The target, a tetratricopeptide repeat protein from Brachyspira (possibly one domain of it): MIKNIFSKKKNNPQKNIKKMMKELQKNIEENENDLDSLYQLAMLEEKYGDFNDVLDKYEKLIKERYFADNDINEVEIYKKLEPAYSQLGDKEKSFKYSLLIEKAEPNNIYYAIKLGTMLGKEGKYKLACEYFNKVIVSKENIDIEEAKTLLYLFYD

The starting design, a 75-residue minibinder: MSRREERDEFFREALDAAEASRDPQLLFELFDYSLDDELAEAILEFLEAQAARGNDEFEEALERFREALEERKRR

Predicted starting complex, target first:
């Protein structure tokens, strides 16, 4: 009586995920331009699968203009790719995506610092200083805007 | 400006950027890359000054940097 009360209920989540990934892989094998299936597979592989397979899939989706054509913010994809290439030691790809992120988010000082550091390590000191100056000026601009706000509150 | 003067300006700008961002990580990256003892001493003096001002981000960084300097000396 007691030993058979565990129900044969829902599917094993890990087994369902693997089944979904296999179906997406089959879709891509039948049509290499099934970019919706490619994107879904990349997202599942990012969470549950092999990190190396994710990079090539995101690169293809960018090359085929999938994110641009679907009004998806590519900067969030760049923010996944850049750290991965940095960890792999791919300086060229790390620099490429750092530059794309900084261009799209000029107030993101993390990537300005990263670019300045990379350029300085290559001896490109004047360019590195231009990026570091963006960080320094950003701090100064925040201080000025705070001062203007205080002055406005106390004067007519 | 000479190549050396450009490099010295880069180091000064890097210290200023670390202060402005309150992020010492770039200094560790420059330390790992460069064997310049003058840069290492400048980073140490900078971190000591920031920690003395009570900047929490740099207090941990100072201890980490002292450990990194000791490890380099043992090589």
């Amino acid at each position: 009586m007691i030993k058979n009360i565990f129900s044969k209920k829902k599917n094993n989540p890990q087994k369902n995920i693997k089944k979904m990934m296999k179906e997406l892989q089959k879709n891509i094998e039948e049509n290499e331009n099934d970019l919706d299936s490619l994107y879904q597979l990349a997202m599942l592989e990012e969470k549950y699968g092999d990190f190396n397979d994710v990079l090539d899939k995101y690169e293809k989706l960018i090359k085929e203009r999938y994110f641009a054509d679907n009004d998806i913010n590519e900067v969030e994809i760049y923010k996944k790719l850049e750290p991965a290439y940095s960890q792999l030691g791919d300086k060229e790809k790390s620099f490429k995506y750092s530059l794309l992120i900084e261009k799209a988010e000029p107030n993101n000082i993390y990537y300005a610092i990263k670019l300045g550091t990379m350029l300085g390590k290559e001896g490109k000191y004047k360019l590195a200083c231009e990026y570091f100056n963006k960080v320094i000026v950003s701090k100064e601009n925040i201080d000025i805007e705070e001062a203007k706000t205080l002055l406005y509150l106390f004067y007519d | 400006m000479s190549r050396r003067e450009e490099r010295d300006e880069f180091f000064r700008e890097a210290l200023d950027a670390a202060e402005a961002s309150r992020d010492p990580q770039l200094l560790f990256e420059l330390f790992d890359y460069s064997l310049d003892d003058e840069l290492a001493e400048a980073i140490l003096e900078f971190l000591e000054a920031q920690a003395a001002r009570g900047n929490d981000e740099f207090e941990e960084a100072l201890e980490r940097f002292r450990e990194a300097l000791e490890e380099r000396k043992r090589r």

The site is largely helical. From the binder's first helix, Phe10 lies against target Gly120, Tyr125, Ala128 and Phe132, and Glu13, Ala14, Asp16, Ala17 and Ala20 follow a strip from target Cys129 to Lys139. The binder's second helix meets target Ile113, Thr117 and Lys121.

All structures and outcomes here are computed predictions, not measurements. Each mutant is built on and compared with the reference, the best design so far.

## Mutant 1: positions 10, 14 and 16

With methionine in place of Phe10, valine in place of Ala14 and glutamate in place of Asp16, the binder is predicted to bind far worse. No reliable pose emerges. Losing the ring beside target Tyr125 and Phe132 could be costly, as could crowding Phe132 with a branched valine, but the effects cannot be separated.

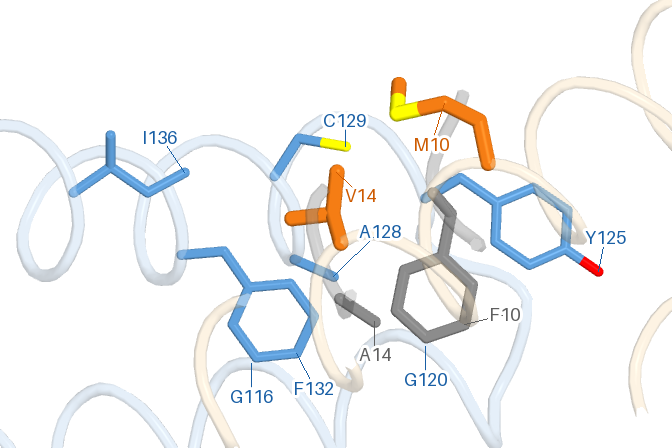
Met10 and Val14 laid onto the reference pose near target Tyr125 and Phe132, with old side chains gray, new ones orange and target residues blue. Throughout, dashed lines are the polar contacts of just the one model drawn; the discussion ignores those that don't recur across predictions.

## Mutant 2: position 16

Arginine in place of Asp16 is predicted to stabilize the complex. Both residues touch target Ile136, so no new partner explains the gain. Arginine's longer hydrocarbon stem may suit that nonpolar neighbor, and the reversed charge may also help. This mutant becomes the reference.

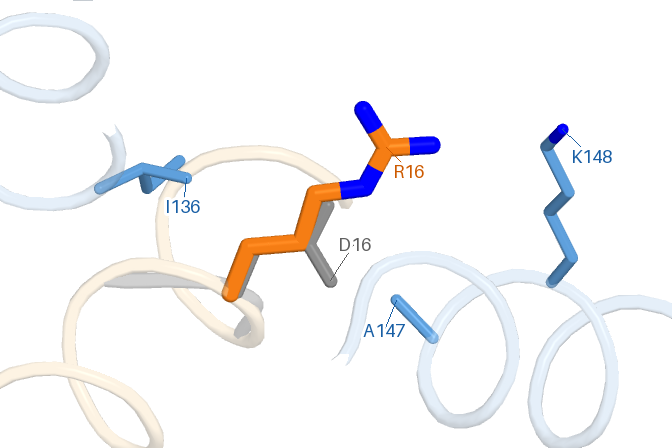
Arginine in place of Asp16, with the old binder laid onto the new pose, near target Ile136, Ala147 and Lys148.

## Mutant 3: position 50

Leucine in place of Gln50 is far inferior by the score. This third-helix glutamine has no regular partner on the target, and the mutant cannot be placed with confidence, so contacts leave the loss unexplained.

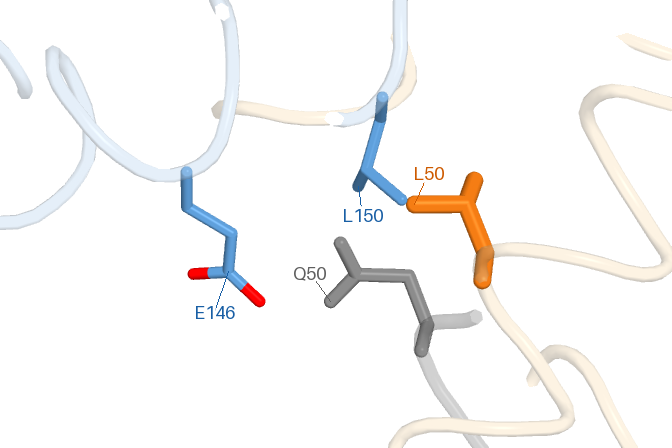
Leucine in place of Gln50, with target Glu146 and Leu150.

## Mutant 4: position 19

Lysine in place of Glu19 is predicted to bind far worse. Glu19, in the first helix, makes no lasting target contact, and the mutant's pose is uncertain. Whatever helps at position 16, adding positive charge to this helix is no general recipe.

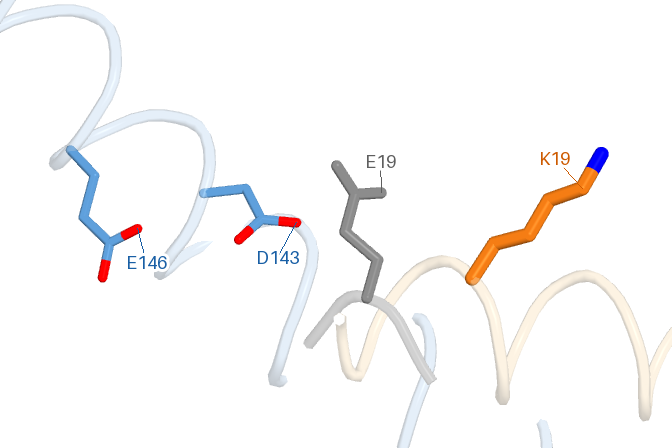
Lysine in place of Glu19, with target Asp143 and Glu146.

## Mutant 5: positions 12, 15 and 16

Lysine in place of Arg12, aspartate in place of Leu15 and glycine in place of Arg16 are together predicted to destabilize the complex greatly. Of the three original residues, only Arg16 consistently touches the target, at Ile136. Glycine removes that side chain and, like aspartate, favors helices poorly, which may explain why no dependable pose forms.

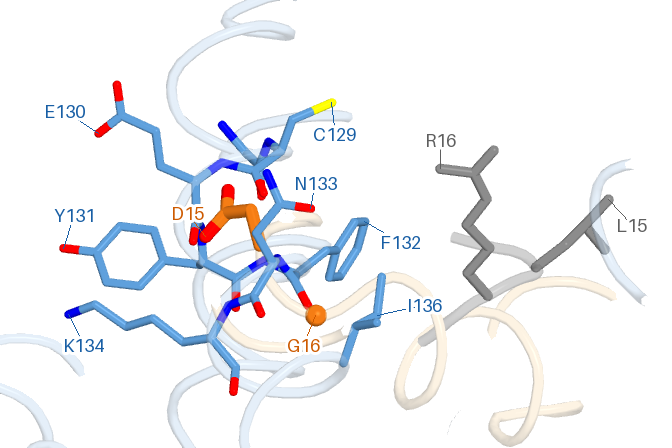
Asp15 and Gly16 laid onto the reference pose, with target residues including Phe132, Asn133 and Ile136.

## Mutant 6: position 39

Valine in place of Leu39 is inferior by the score. Neither residue engages the target from this third-helix position. Valine is shorter and less suited to helices, so the cost may lie within the binder's own fold.

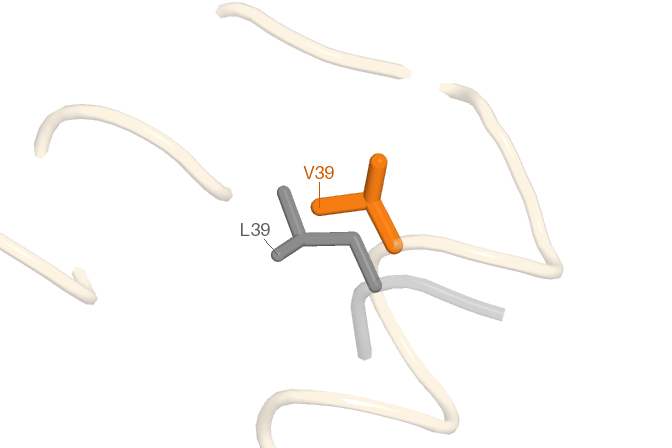
Valine in place of Leu39, with no target residue close enough to draw.

## Mutant 7: position 16

With tyrosine in place of Arg16, the design is predicted to bind worse. The ring keeps target Ile136 and adds Ala147, Lys148 and Leu151, while binder Leu15 also reaches Leu151. Touching more residues is thus no guarantee of improvement; arginine's charge or flexibility may be worth more here.

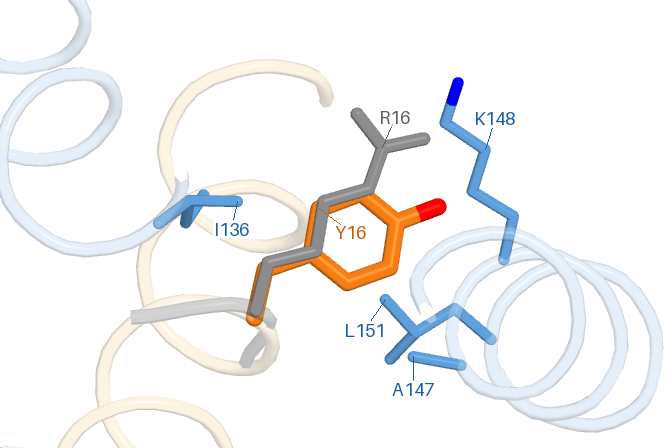
Tyrosine in place of Arg16, with target Ile136, Ala147, Lys148 and Leu151.

## Mutant 8: position 42

Isoleucine in place of Ala42 is predicted to destabilize the complex. Neither side chain has a steady hold on the target. Elsewhere, binder Ala17 gains contact with target Val135, but binder Tyr33 loses its hydrogen bond to the backbone of target Lys121. Extra bulk in the third helix may shift the helices that do make contact.

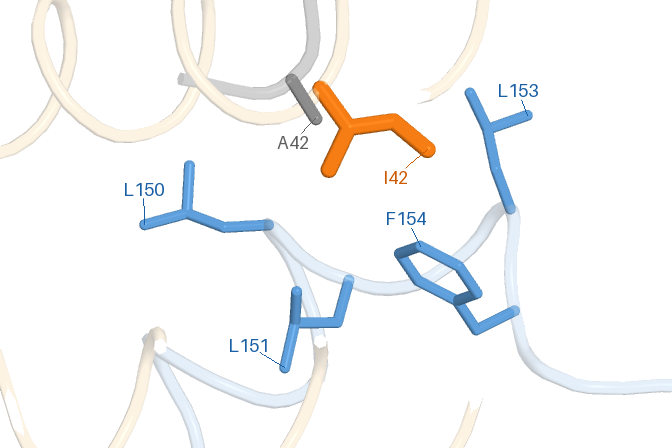
Isoleucine in place of Ala42, with target Leu150, Leu151, Leu153 and Phe154.

## Mutant 9: positions 8, 20 and 29

Glutamate in place of Asp8, leucine in place of Ala20 and lysine in place of Glu29 give a mutant that is far inferior by the score. Its placement is unreliable. In the reference, Asp8 has no target partner, Ala20 sits against target Ile136 and Lys139, and Glu29 touches Thr117 and forms a salt bridge with Lys121. Crowding at position 20 and repulsion at position 29 are both plausible.

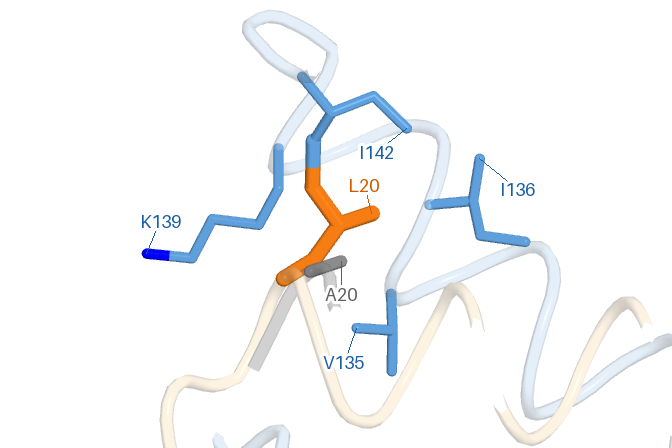
Leucine in place of Ala20, with target Val135, Ile136, Lys139 and Ile142.

## Mutant 10: positions 16, 46 and 53

The binder with valine in place of Arg16, isoleucine in place of Phe46 and asparagine in place of Arg53 is predicted to bind far worse. No trustworthy arrangement is found. Valine gives up arginine's reach and charge beside target Ile136, but the two third-helix substitutions, though outside the contact surface, could equally be responsible.

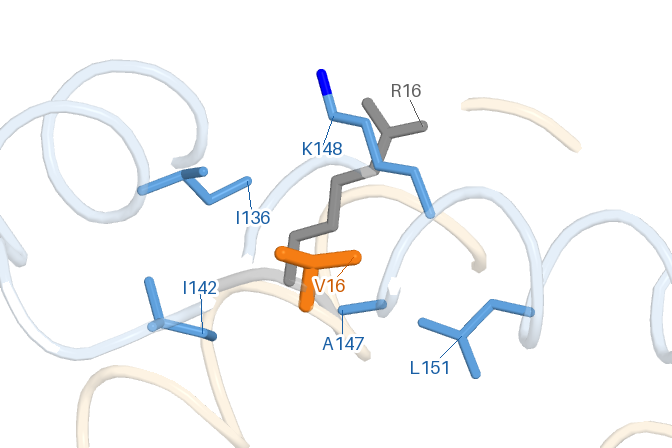
Valine in place of Arg16, with target residues including Ile136, Ala147 and Leu151.

## Mutant 11: positions 8, 29 and 45

Valine in place of Asp8, glutamine in place of Glu29 and aspartate in place of Glu45 are predicted to destabilize the complex severely. Only Glu29 has steady target contacts beforehand, and neutral glutamine cannot reproduce its salt bridge with target Lys121. With the pose in doubt and two other substitutions present, that remains just one possible cause.

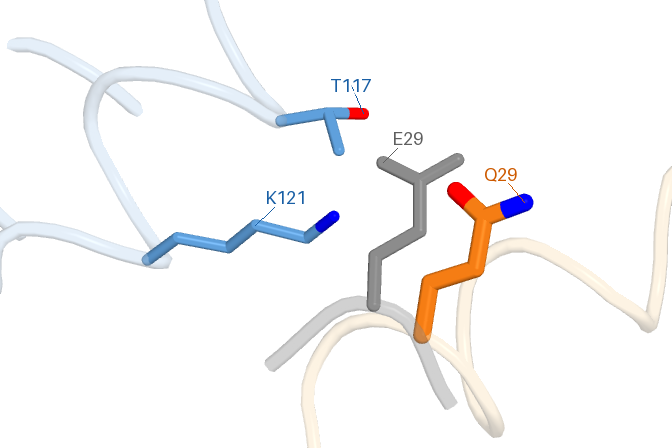
Glutamine in place of Glu29, with target Thr117 and Lys121.

## Mutant 12: position 20

Serine in place of Ala20 is predicted to bind worse. Its neighbors remain target Ile136 and Lys139. A hydroxyl is probably less comfortable than a plain methyl group against isoleucine and the hydrocarbon stem of lysine, and serine also supports a helix less well.

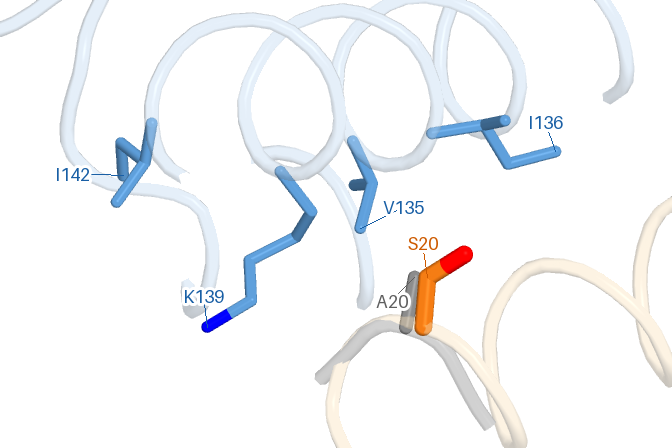
Serine in place of Ala20, with target Val135, Ile136, Lys139 and Ile142.

## Mutant 13: position 46

Tyrosine in place of Phe46 proves far inferior by the score. Phe46 has no persistent target contact, yet one added hydroxyl leaves the pose unresolved. The binder's own packing may need a fully nonpolar ring here, though the contacts cannot show this.

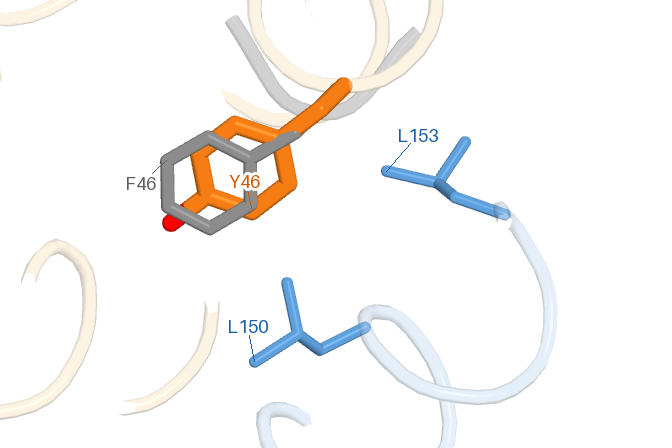
Tyrosine in place of Phe46, with target Leu150 and Leu153.

## Mutant 14: position 13

With isoleucine in place of Glu13, the binder is predicted to bind better. Both residues lie against target Cys129 and Phe132, a nonpolar patch that likely prefers hydrocarbon to a carboxylate stripped of water.

Other contacts shift too. Binder Phe10 gains target Cys129, Leu30 gains Thr117, and Arg16 forms a salt bridge with Glu140. Binder Glu6, Ala20 and Leu26 ease away from target Lys126, Ile136 and Ile113, respectively. This mutant, carrying Arg16 and Ile13, is the new reference.

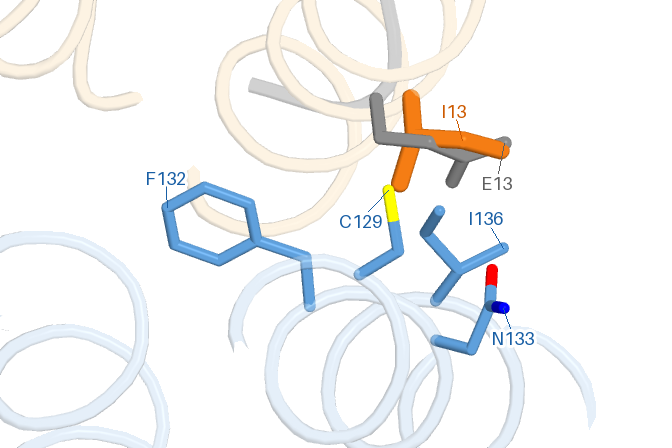
Isoleucine in place of Glu13, with target Cys129, Phe132, Asn133 and Ile136.

## Mutant 15: positions 9, 15 and 40

Isoleucine in place of Glu9, phenylalanine in place of Leu15 and glycine in place of Ala40 are together superior by the score. Glu9 only grazes target Cys129, whereas Ile9 nestles against Leu150, Leu153 and Phe154, a hydrophobic group well matched to it. Binder Met1 and Glu6 also reach target Phe154, and Arg12 forms a salt bridge with Glu146, while binder Leu30 loses target Gly120 and Phe132.

Positions 15 and 40 have no regular target contact before or after. Ile9 offers the most visible explanation, but no mutant tests it alone. All three substitutions enter the reference.

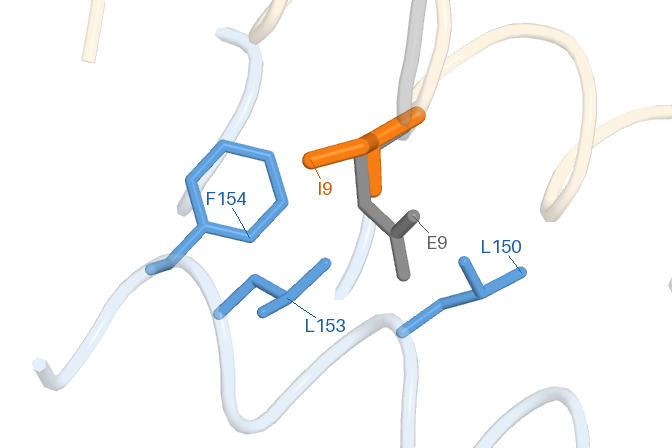
Isoleucine in place of Glu9, with the old binder laid onto the new pose, near target Leu150, Leu153 and Phe154.

## Mutant 16: position 26

Proline in place of Leu26 is predicted to bind about as well as the reference. It keeps target Ile113 and trades Phe132 for Thr117. Binder Leu30 gains target Gly120 and Lys121, while Ile9 and Arg12 lose Leu150 and the Arg12 salt bridge with Glu146 disappears. These changes may offset one another, and proline is often tolerated near the start of a helix, as here. The reference keeps Leu26.

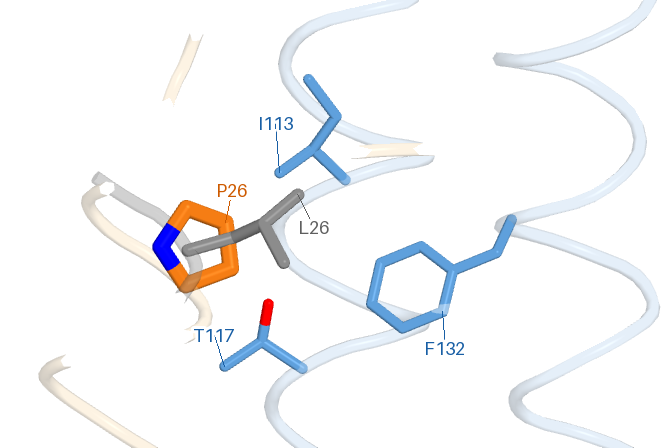
Proline in place of Leu26, with target Ile113, Thr117 and Phe132.

## Mutant 17: positions 1, 30 and 38

Proline in place of Met1, isoleucine in place of Leu30 and aspartate in place of Glu38 are predicted to destabilize the complex markedly. In the reference, Met1 touches target Phe154, Leu30 touches Thr117, and Glu38 has no partner. Reshaping either nonpolar contact might hurt, but the mutant has no credible pose from which to judge.

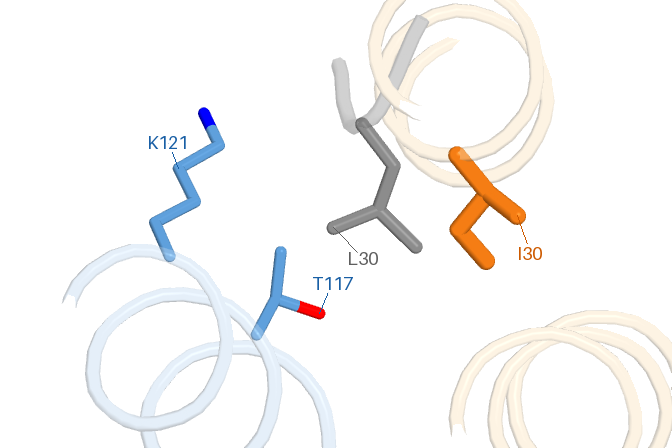
Isoleucine in place of Leu30, with target Thr117 and Lys121.

## Mutant 18: positions 30, 33 and 41

A mutant with isoleucine in place of Leu30, alanine in place of Tyr33 and arginine in place of Glu41 is predicted to bind far worse. Position 30 lets go of target Thr117 and position 33 of Lys121, while position 41 stays out of contact. Binder Glu6 gains target Tyr125, apparently small compensation. The loss suggests that the second helix's grip matters, without isolating any one substitution.

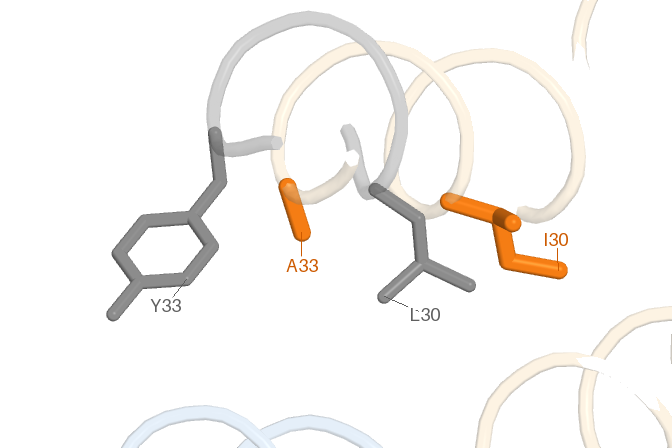
Ala33 and Ile30, with the old binder laid onto the new pose and no target residue close enough to draw.

## Mutant 19: positions 3, 10 and 14

Leucine in place of Arg3, arginine in place of Phe10 and glutamine in place of Ala14 leave the design far inferior by the score. Its pose cannot be trusted. Leucine cannot supply arginine's side-chain hydrogen bonding, a likely source of the link to the backbone of target Gly123. Arg10 brings charge to the largely nonpolar surface between target Gly120 and Phe132, and Gln14 adds polar bulk beside Phe132. Any of these could contribute.

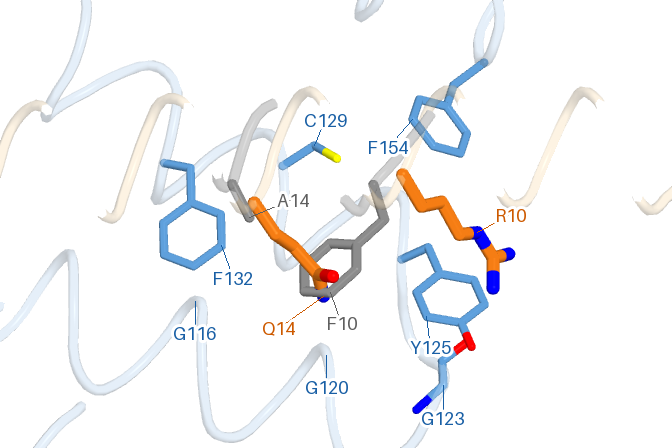
Arg10 and Gln14 laid onto the reference pose, with target residues including Gly120, Tyr125, Cys129 and Phe132.

## The resulting design

The best design overall is mutant 15: MSRREERDIFFRIAFRAAEASRDPQLLFELFDYSLDDELGEAILEFLEAQAARGNDEFEEALERFREALEERKRR

It carries Ile9, Ile13, Phe15, Arg16 and Gly40. It is predicted to bind far better than the starting design, and its interface is modelled with confidence.

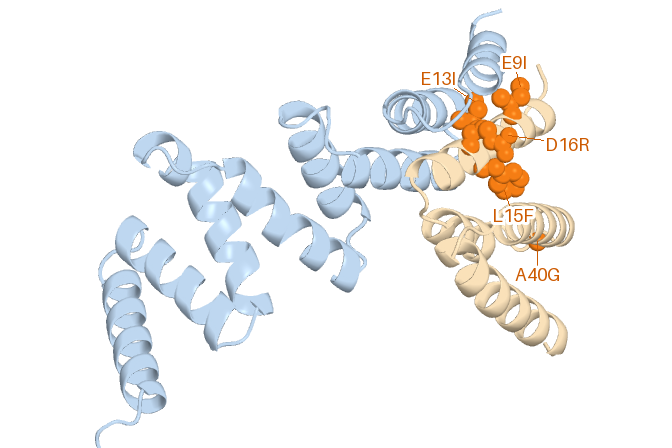
The final complex, with the target pale blue, the binder pale orange and side chains that differ from the start as orange spheres.

The predictions favor a hydrophobic face on the binder's first helix. Phe10 and Ile13 cover the patch around target Cys129 and Phe132, and Ile9 extends the interface to Leu150, Leu153 and Phe154. Alanines at 14, 17 and 20 fit against target Phe132, Val135, Ile136 and Lys139. Arginines line the edges: Arg3 bonds to the backbone of target Gly123, and Arg12 and Arg16 pair with Glu146. On the second helix, Leu30 and Tyr33 are worth keeping against target Thr117 and Lys121, while position 26 accepts leucine or proline.

The predictions disfavor glutamate at 13, aspartate or tyrosine at 16, lysine at 19 and serine at 20. Replacing Phe10, Ala14 or Glu29 also looks risky, though these are tested only in combinations. Finally, they favor leaving Leu39, Ala42, Phe46 and Gln50 in the third helix alone, since each single substitution there is predicted to weaken binding even though none of these residues steadily touches the target.